# Mutating a minibinder against a Thermicanus YaaR family protein

The target is a YaaR family protein from Thermicanus.

Target sequence: MIEIVKHREAILQMKISRGSQKKEITSSFSLRTVRSSNGPAFDDLLEEKEEEQGARRLKSLLAEIEDQGGKLTLTRTLEDLNRYKKLVREFLDEALSQALRVEERVGSTYRGRMKVYRLVEEIDIHLARLTEEILRNQSEGLVLLEEIGEIKGLLINYFV

Starting binder: DEELRELIELLIRTVSLLTGRPEEEVRREFERAIEELIREGMSPEEAVIAVIREAERRIRERR

This is the structural model for those sequences.
């Protein structure tokens, strides 16, 4: 499935969206002012609740990752590896969605977003090492624990 | 631009990881999209930036 190419209309909308960002700021002032007549505390409360829900979702996924990592260390099967990788992917999908929404809101440069993507690349390196060790069926339990620990540390340090 | 080149490479790898699709398939999709924008009149740099922004929009909206 070639999602980006299949949406040629969406690519053309990217050119229009640059102009829309100017219009969005102007429209945001008009519409947001009317809505924001409920007061700044209301908007702050909504944003705080959304951040709390996101943090709970990430913590829940992290707990599932820890559980599945433990199972993978014991079973060393491709089935448990794929379940572990699926959970890590779900965590990253949620975490990146949240991080990119923050970056868009503050208008960050590409440099800030590159830091997030470099972290994802580092996690993928450790996932590839796990896959290689399972496929070789020669790994010691310590090597698997080390790679799982690295992934956990990266997820916690940068996304929780 | 060297920074922009690094960013698109990182993004290709990220999309590959999130979707489970082969990196080369994702790369070809990005390249085709860039080429199409250039054919429609964008400079190469603007085309790369536009494709990056669209990919990030989809990640932000979890697509």
């Amino acid at each position: 499935m070639i999602e980006i190419v299949k949406h040629r209309e969406a690519i053309l909308q990217m050119k229009i969206s640059r102009g829309s960002q100017k219009k969005e700021i102007t429209s945001s002032f008009s519409l947001r002012t009317v809505r924001s007549s409920n007061g700044p505390a209301f908007d702050d409360l909504l944003e705080e609740k959304e951040e709390e829900q996101g943090a709970r979702r990430l913590k829940s996924l992290l707990a599932e990752i820890e559980d599945q990592g433990g199972k993978l260390t014991l079973t060393r099967t491709l089935e448990d590896l794929n379940r572990y990788k699926k959970l890590v992917r779900e965590f990253l999908d949620e975490a990146l969605s949240q991080a990119l929404r923050v970056e868009e809101r503050v208008g960050s440069t590409y440099r800030g977003r590159m830091k997030v993507y470099r972290l994802v690349e580092e996690i993928d390196i450790h996932l590839a090492r796990l896959t290689e060790e399972i496929l070789r069926n020669q790994s010691e339990g310590l090597v698997l624990l080390e790679e799982i620990g690295e992934i956990k540390g990266l997820l916690i340090n940068y996304f929780v | 631009d060297e920074e922009l080149r690094e960013l698109i490479e990182l993004l290709i790898r990220t999309v590959s990881l999130l979707t489970g699709r082969p990196e080369e398939e994702v790369r070809r999709e990005f390249e085709r999209a860039i080429e199409e924008l250039i054919r429609e009149g964008m400079s190469p740099e603007e085309a790369v930036i536009a494709v990056i922004r669209e990919a990030e929009r989809r990640i932000r909206e979890r697509r």

All structures here are computed rather than measured, so every effect on binding is a prediction.

## 1. L10Q

Leu10, in the binder's first helix, rests against the target's Met114, Tyr117, Arg118 and Glu121. With glutamine there, the modelled interaction gets weaker, and the starting design remains the incumbent.

Gln10 only grazes the target, the binder moves, and its Glu6 loses a salt bridge to target Arg118. A polar amide probably suits the methionine and aromatic ring less well than leucine does.

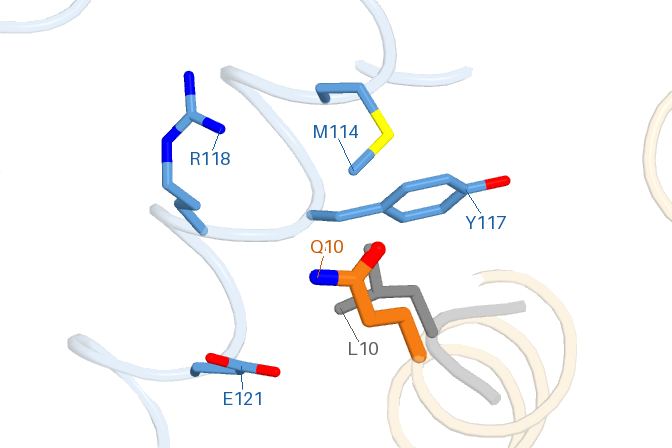
L10Q beside target Met114, Tyr117, Arg118 and Glu121, with the old side chain gray, the new one orange and target residues blue. The close-ups each come from a single predicted structure, whose polar contacts are dashed; only those that persist from model to model count as bonds in the text.

## 2. E3F

Glu3, early in the same helix, brushes the target's Arg111 and Met114. The phenylalanine variant is a poorer predicted binder and is dropped.

The ring merely skims target Arg113, while binder Leu4 and Leu7 lose touch with target Tyr110. Phenylalanine seems to find no pocket to make up for removing an acid near arginines.

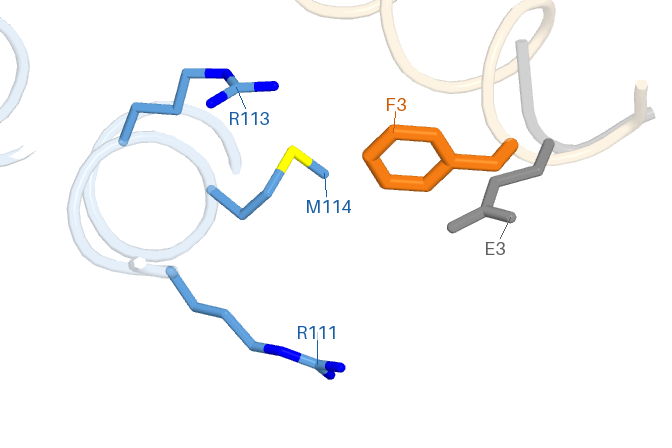
E3F with target Arg111, Arg113 and Met114.

## 3. R58Q

Arg58, in the binder's third helix, hydrogen-bonds to the backbone of target Glu3. Glutamine comes out ahead in the prediction, making R58Q the incumbent.

In a rearranged complex, Gln58 lies against target Ile16 and hydrogen-bonds to its backbone, while binder Glu54 meets target Ile11. The shorter, neutral side chain may let this stretch of the target settle more comfortably.

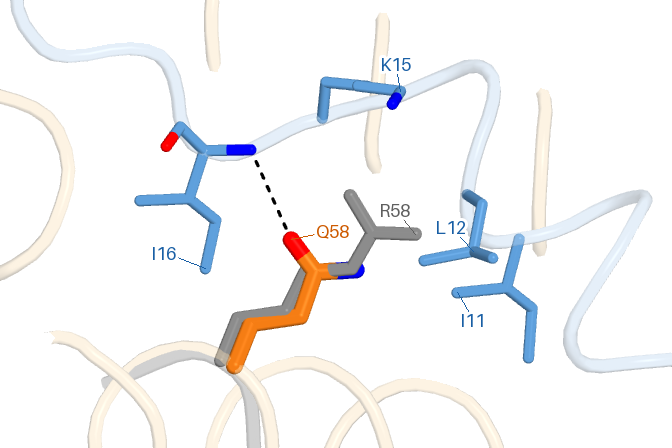
R58Q with target Ile11, Leu12, Lys15 and Ile16, the old binder overlaid on the new pose.

## 4. E6Y and I59S

In the binder's first helix, Glu6 touches target Met114 and pairs with Arg118. In the third, Ile59 sits against target Leu96 and Leu100. This variant is predicted to bind far worse and is discarded.

The model finds no reliable placement for it. Losing a salt bridge could hurt, as could putting a small polar serine against leucines, and the two effects cannot be separated.

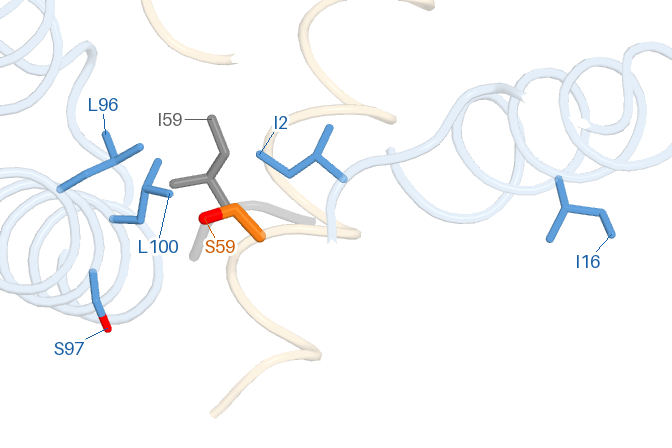
I59S with target Ile2, Ile16, Leu96, Ser97 and Leu100.

## 5. L37A

Leu37, in the binder's second helix, contacts target His7 and Ile11. Trimming it to alanine leaves the prediction essentially level, so the incumbent keeps leucine.

Ala37 retains just a light touch on target Ile11, suggesting that the larger side chain contributes little in this arrangement.

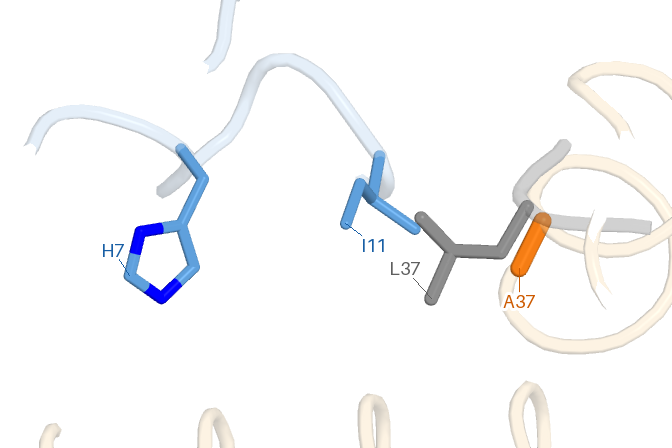
L37A with target His7 and Ile11.

## 6. E6S and L11M

Binder Glu6 contacts target Met114 and Arg118, and Leu11, further along the first helix, leans on target Tyr117. The double variant is less likely to bind, by the model, and neither mutation is kept.

Met11 still reaches target Tyr117, but Ser6 makes no lasting contact and the binder slides away from target Tyr110. The missing salt bridge is a plausible cause, though methionine may share the blame.

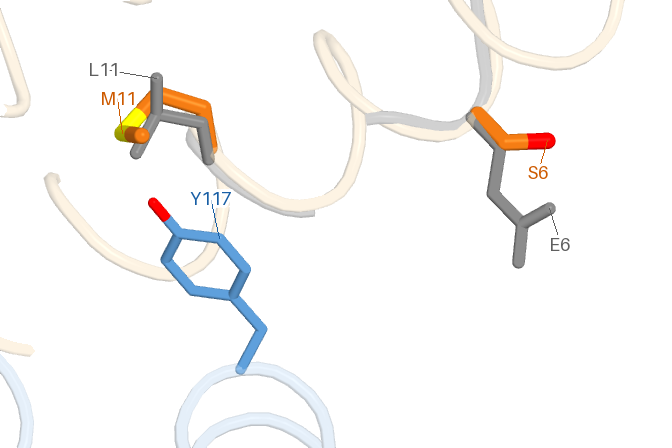
E6S and L11M with target Tyr117, the old binder overlaid on the new pose.

## 7. E29W

Glu29, in the binder's second helix, lightly touches target Met14 and Lys15. Tryptophan comes out behind in the prediction and is set aside.

Trp29 does find target Ile4, but the complex rearranges, and the binder's first helix gives up contacts with target Tyr110 and Met114. Accommodating the bulky ring may cost more than it gains.

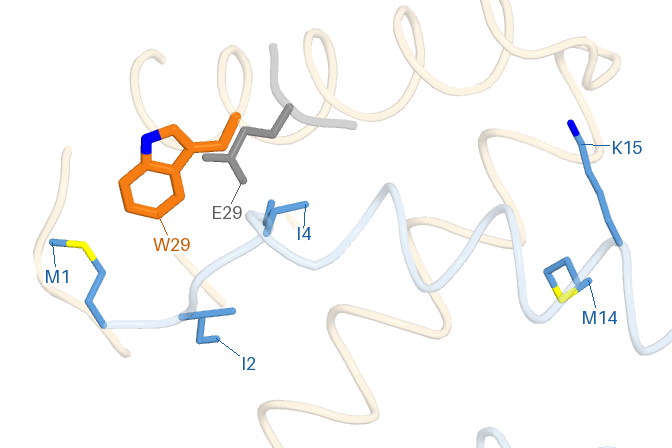
E29W with target Met1, Ile2, Ile4, Met14 and Lys15.

## 8. L10I and E54M

Binder Leu10 lies against target Met114, Tyr117 and Arg118, while Glu54, in the third helix, touches target Ile11. With both replaced, the modelled interaction gets weaker, and the incumbent stands.

Ile10 contacts target Tyr117 and Glu121, and Met54 meets target Met14. As with L10Q, the binder moves and its Glu6 loses the salt bridge. Leucine's shape may matter along with its hydrophobicity, although E54M clouds the comparison.

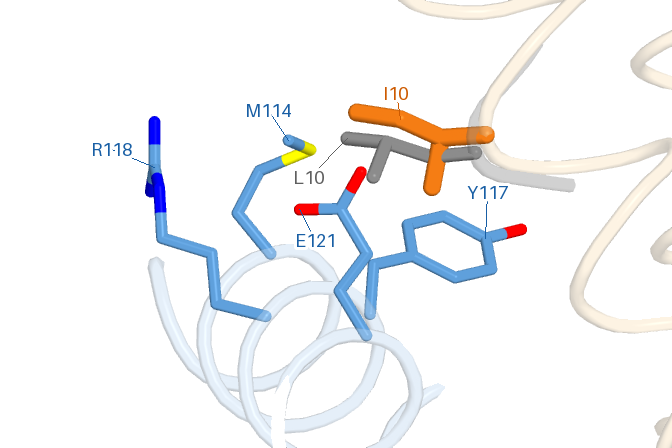
L10I with target Met114, Tyr117, Arg118 and Glu121.

## 9. L17N and E29R

Leu17, late in the binder's first helix, rests on target Asp124, and binder Glu29 grazes target Met14 and Lys15. The variant is a much poorer predicted binder and goes no further.

No dependable complex emerges. Asparagine removes nonpolar surface, while arginine reverses a charge near a target lysine, and either could be responsible.

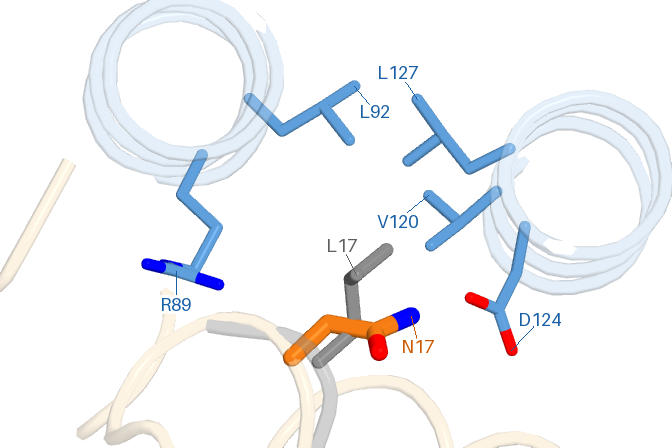
L17N with target Arg89, Leu92, Val120, Asp124 and Leu127, the variant overlaid on the earlier design's pose.

## 10. E29R and E56W

Here the charge reversal at binder Glu29, near target Met14 and Lys15, accompanies a mutation in the third helix. Binder Glu56 touches target Leu100, forms a salt bridge with Arg113 and hydrogen-bonds to Tyr117. The pair falls far behind in the prediction and is rejected.

The model cannot settle on a binding arrangement. Tryptophan cannot reproduce glutamate's charge pairing, but E29R appears in both this variant and the last, so it is also suspect.

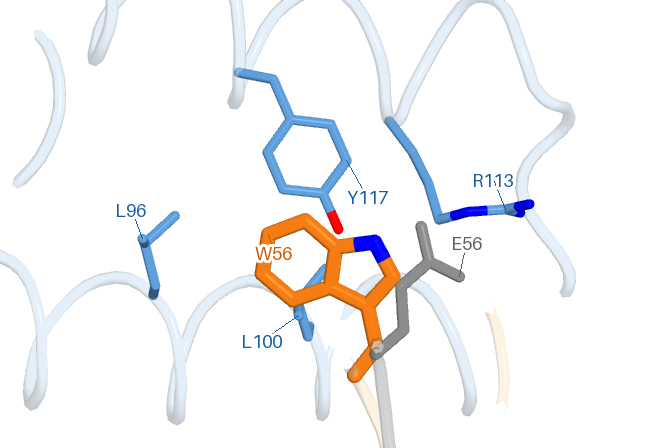
E56W with target Leu96, Leu100, Arg113 and Tyr117, the variant overlaid on the earlier design's pose.

## 11. E36A and E56H

Glu36, in the binder's second helix, skims target Ala10, while binder Glu56 engages target Leu100, Arg113 and Tyr117. This combination is predicted to bind worse, leaving the incumbent in place.

Ala36 has no persistent contact, and the binder repositions. His56 keeps the same neighbors and the hydrogen bond but lacks the salt bridge. That fits a preference for an acid at 56, though neither substitution there was tested alone.

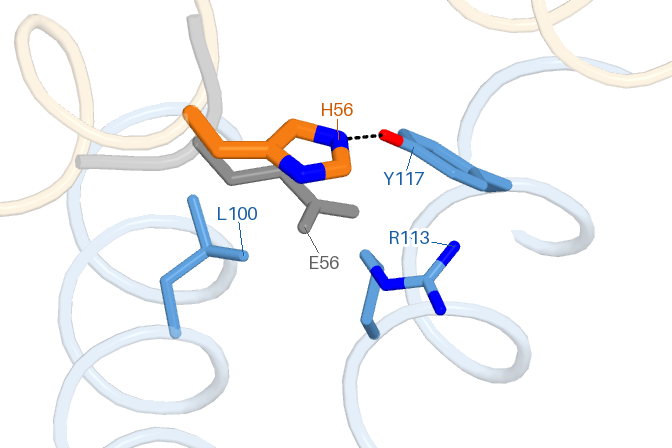
E56H with target Leu100, Arg113 and Tyr117.

## 12. L17F and G20E

Binder Leu17 touches target Asp124, and Gly20, in the loop after the first helix, has no regular partner. The modelled interaction gets stronger, and the new incumbent carries both mutations alongside R58Q.

Phe17 spreads across target Arg89, Leu92, Val120, Asp124 and Leu127, although binder Leu18 lets go of Leu92. Glu20 forms a salt bridge with target Arg89. The ring appears to cover a partly hydrophobic patch while the acid secures its charged edge, but their shares of the gain are unknown.

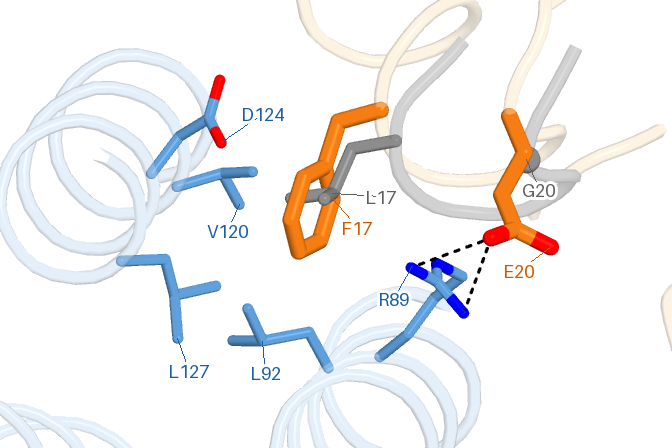
L17F and G20E with target Arg89, Leu92, Val120, Asp124 and Leu127.

## 13. L10T and E29N

Binder Leu10 contacts target Met114, Tyr117 and Arg118, and binder Glu29 now lies against target Glu3 and Val5. The variant is less likely to bind, by the model, and is not carried forward.

Thr10 reaches only target Glu121, and Asn29 just brushes target Val5. Binder Arg21 and Glu40 also lose hydrogen bonds to the target. Both replacements may be too short to maintain the original packing.

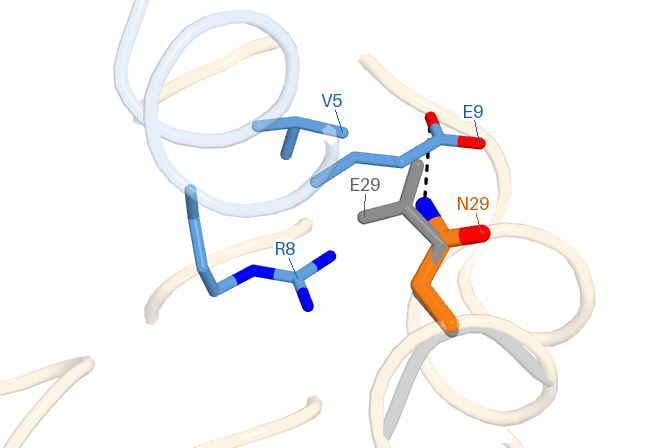
E29N with target Val5, Arg8 and Glu9, the old binder overlaid on the new pose.

## 14. M42L

Met42, in the loop between the binder's second and third helices, touches target Lys15. Leucine makes no clear difference to predicted binding, so methionine stays.

Leu42 rests on target Arg18 instead. Either hydrophobic residue can presumably lie along the carbon chain of a basic side chain.

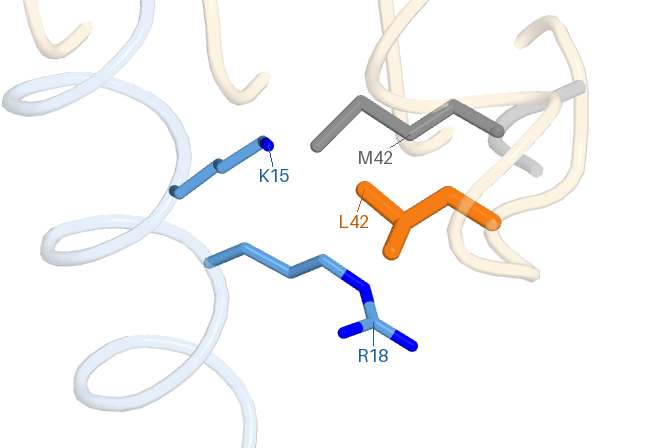
M42L with target Lys15 and Arg18.

## 15. D1S and R13K

Asp1, at the binder's N-terminus, has no consistent target contact, while Arg13, in the first helix, forms a salt bridge with target Glu121. The variant is a better predicted binder, and both mutations join the incumbent.

Ser1 stays unengaged and Lys13 preserves the bridge. The binder's second helix gains contacts with target Ile11, Met14 and Lys15, while the start of its first loses those with Tyr110, Arg111 and Met114. This trade does not clearly explain the gain or single out either mutation.

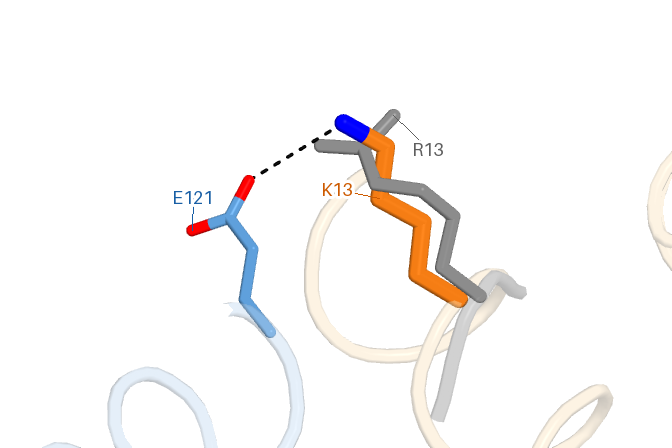
R13K with target Glu121.

## 16. L18N and A33Y

Leu18, near the end of the binder's first helix, contacts target Asp93. Ala33, in the second, sits against target Val5. The variant is predicted to bind much worse, and the incumbent is retained.

Its placement on the target is too uncertain to interpret. Tyrosine may crowd a space suited to alanine, or asparagine may undo leucine's packing.

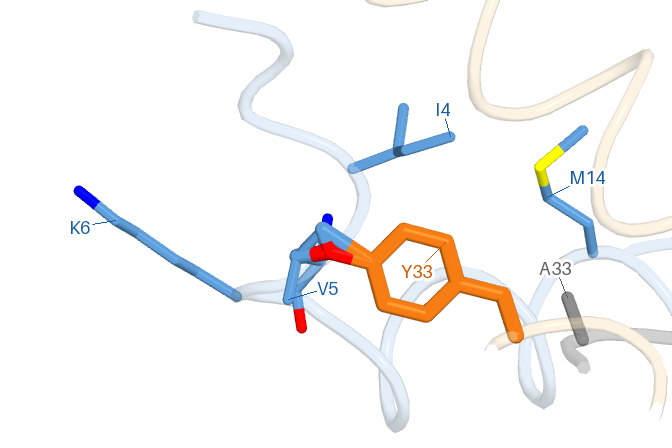
A33Y with target Ile4, Val5, Lys6 and Met14.

## 17. I52M

Ile52, in the binder's third helix, makes no sustained contact with the target. Methionine comes out behind in the prediction and is not adopted.

Met52 stays off the target too, yet binder Leu7 loses target Tyr117 while binder Leu37 regains target Ile11. The effect may be indirect, perhaps through packing within the binder.

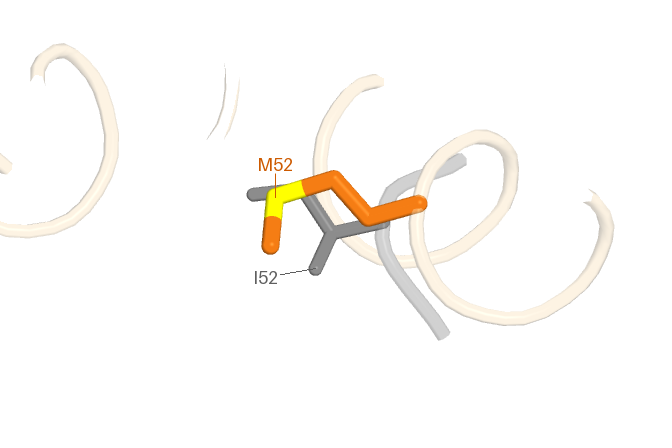
I52M, with no target residue close enough to be drawn.

## What this target wants

The best design is variant 15, which carries D1S, R13K, L17F, G20E and R58Q. It is predicted to bind far better than the start, with a confidently modelled interface.

Final binder: SEELRELIELLIKTVSFLTERPEEEVRREFERAIEELIREGMSPEEAVIAVIREAERQIRERR

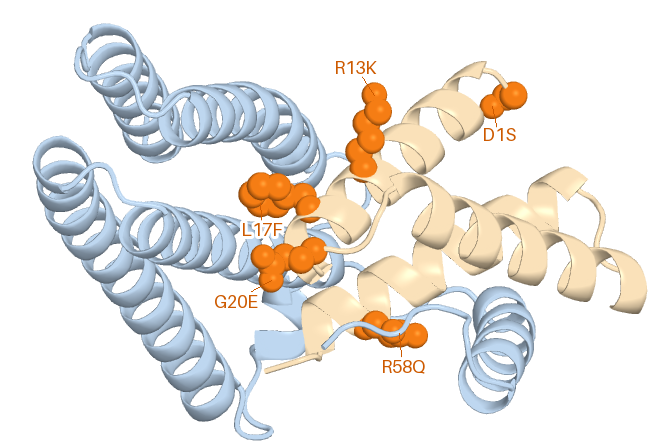
The final complex, with the target pale blue, the binder pale orange and side chains that differ from the start as orange spheres.

The predictions favor a largely nonpolar face on the binder's first helix. Leu7, Leu10, Leu11 and Thr14 gather around target Tyr117, and the large Phe17 ring covers Leu92, Val120 and Leu127. From the third helix, hydrophobic Ile59 meets target Ile2, Leu96 and Leu100.

Complementary charges accompany this packing. Binder Glu20 and Glu56 pair with target Arg89 and Arg113, while binder Lys13 and Arg60 pair with target Glu121 and Glu104. Binder Glu29, Phe30 and the small Ala33 lie along target Ile4 and Val5. Glutamine is favored over arginine at binder position 58, although its contact with target Ile16 does not persist in the final model.

Binder positions 37 and 42 tolerated the substitutions tried. The predictions argue against replacing the binder's Leu10, putting small polar residues at 17, 18 or 59, adding aromatic bulk at 3, 29 or 33, and removing the acids at 6, 29 or 56. Many of these warnings come from paired mutations, so they are leads rather than isolated effects.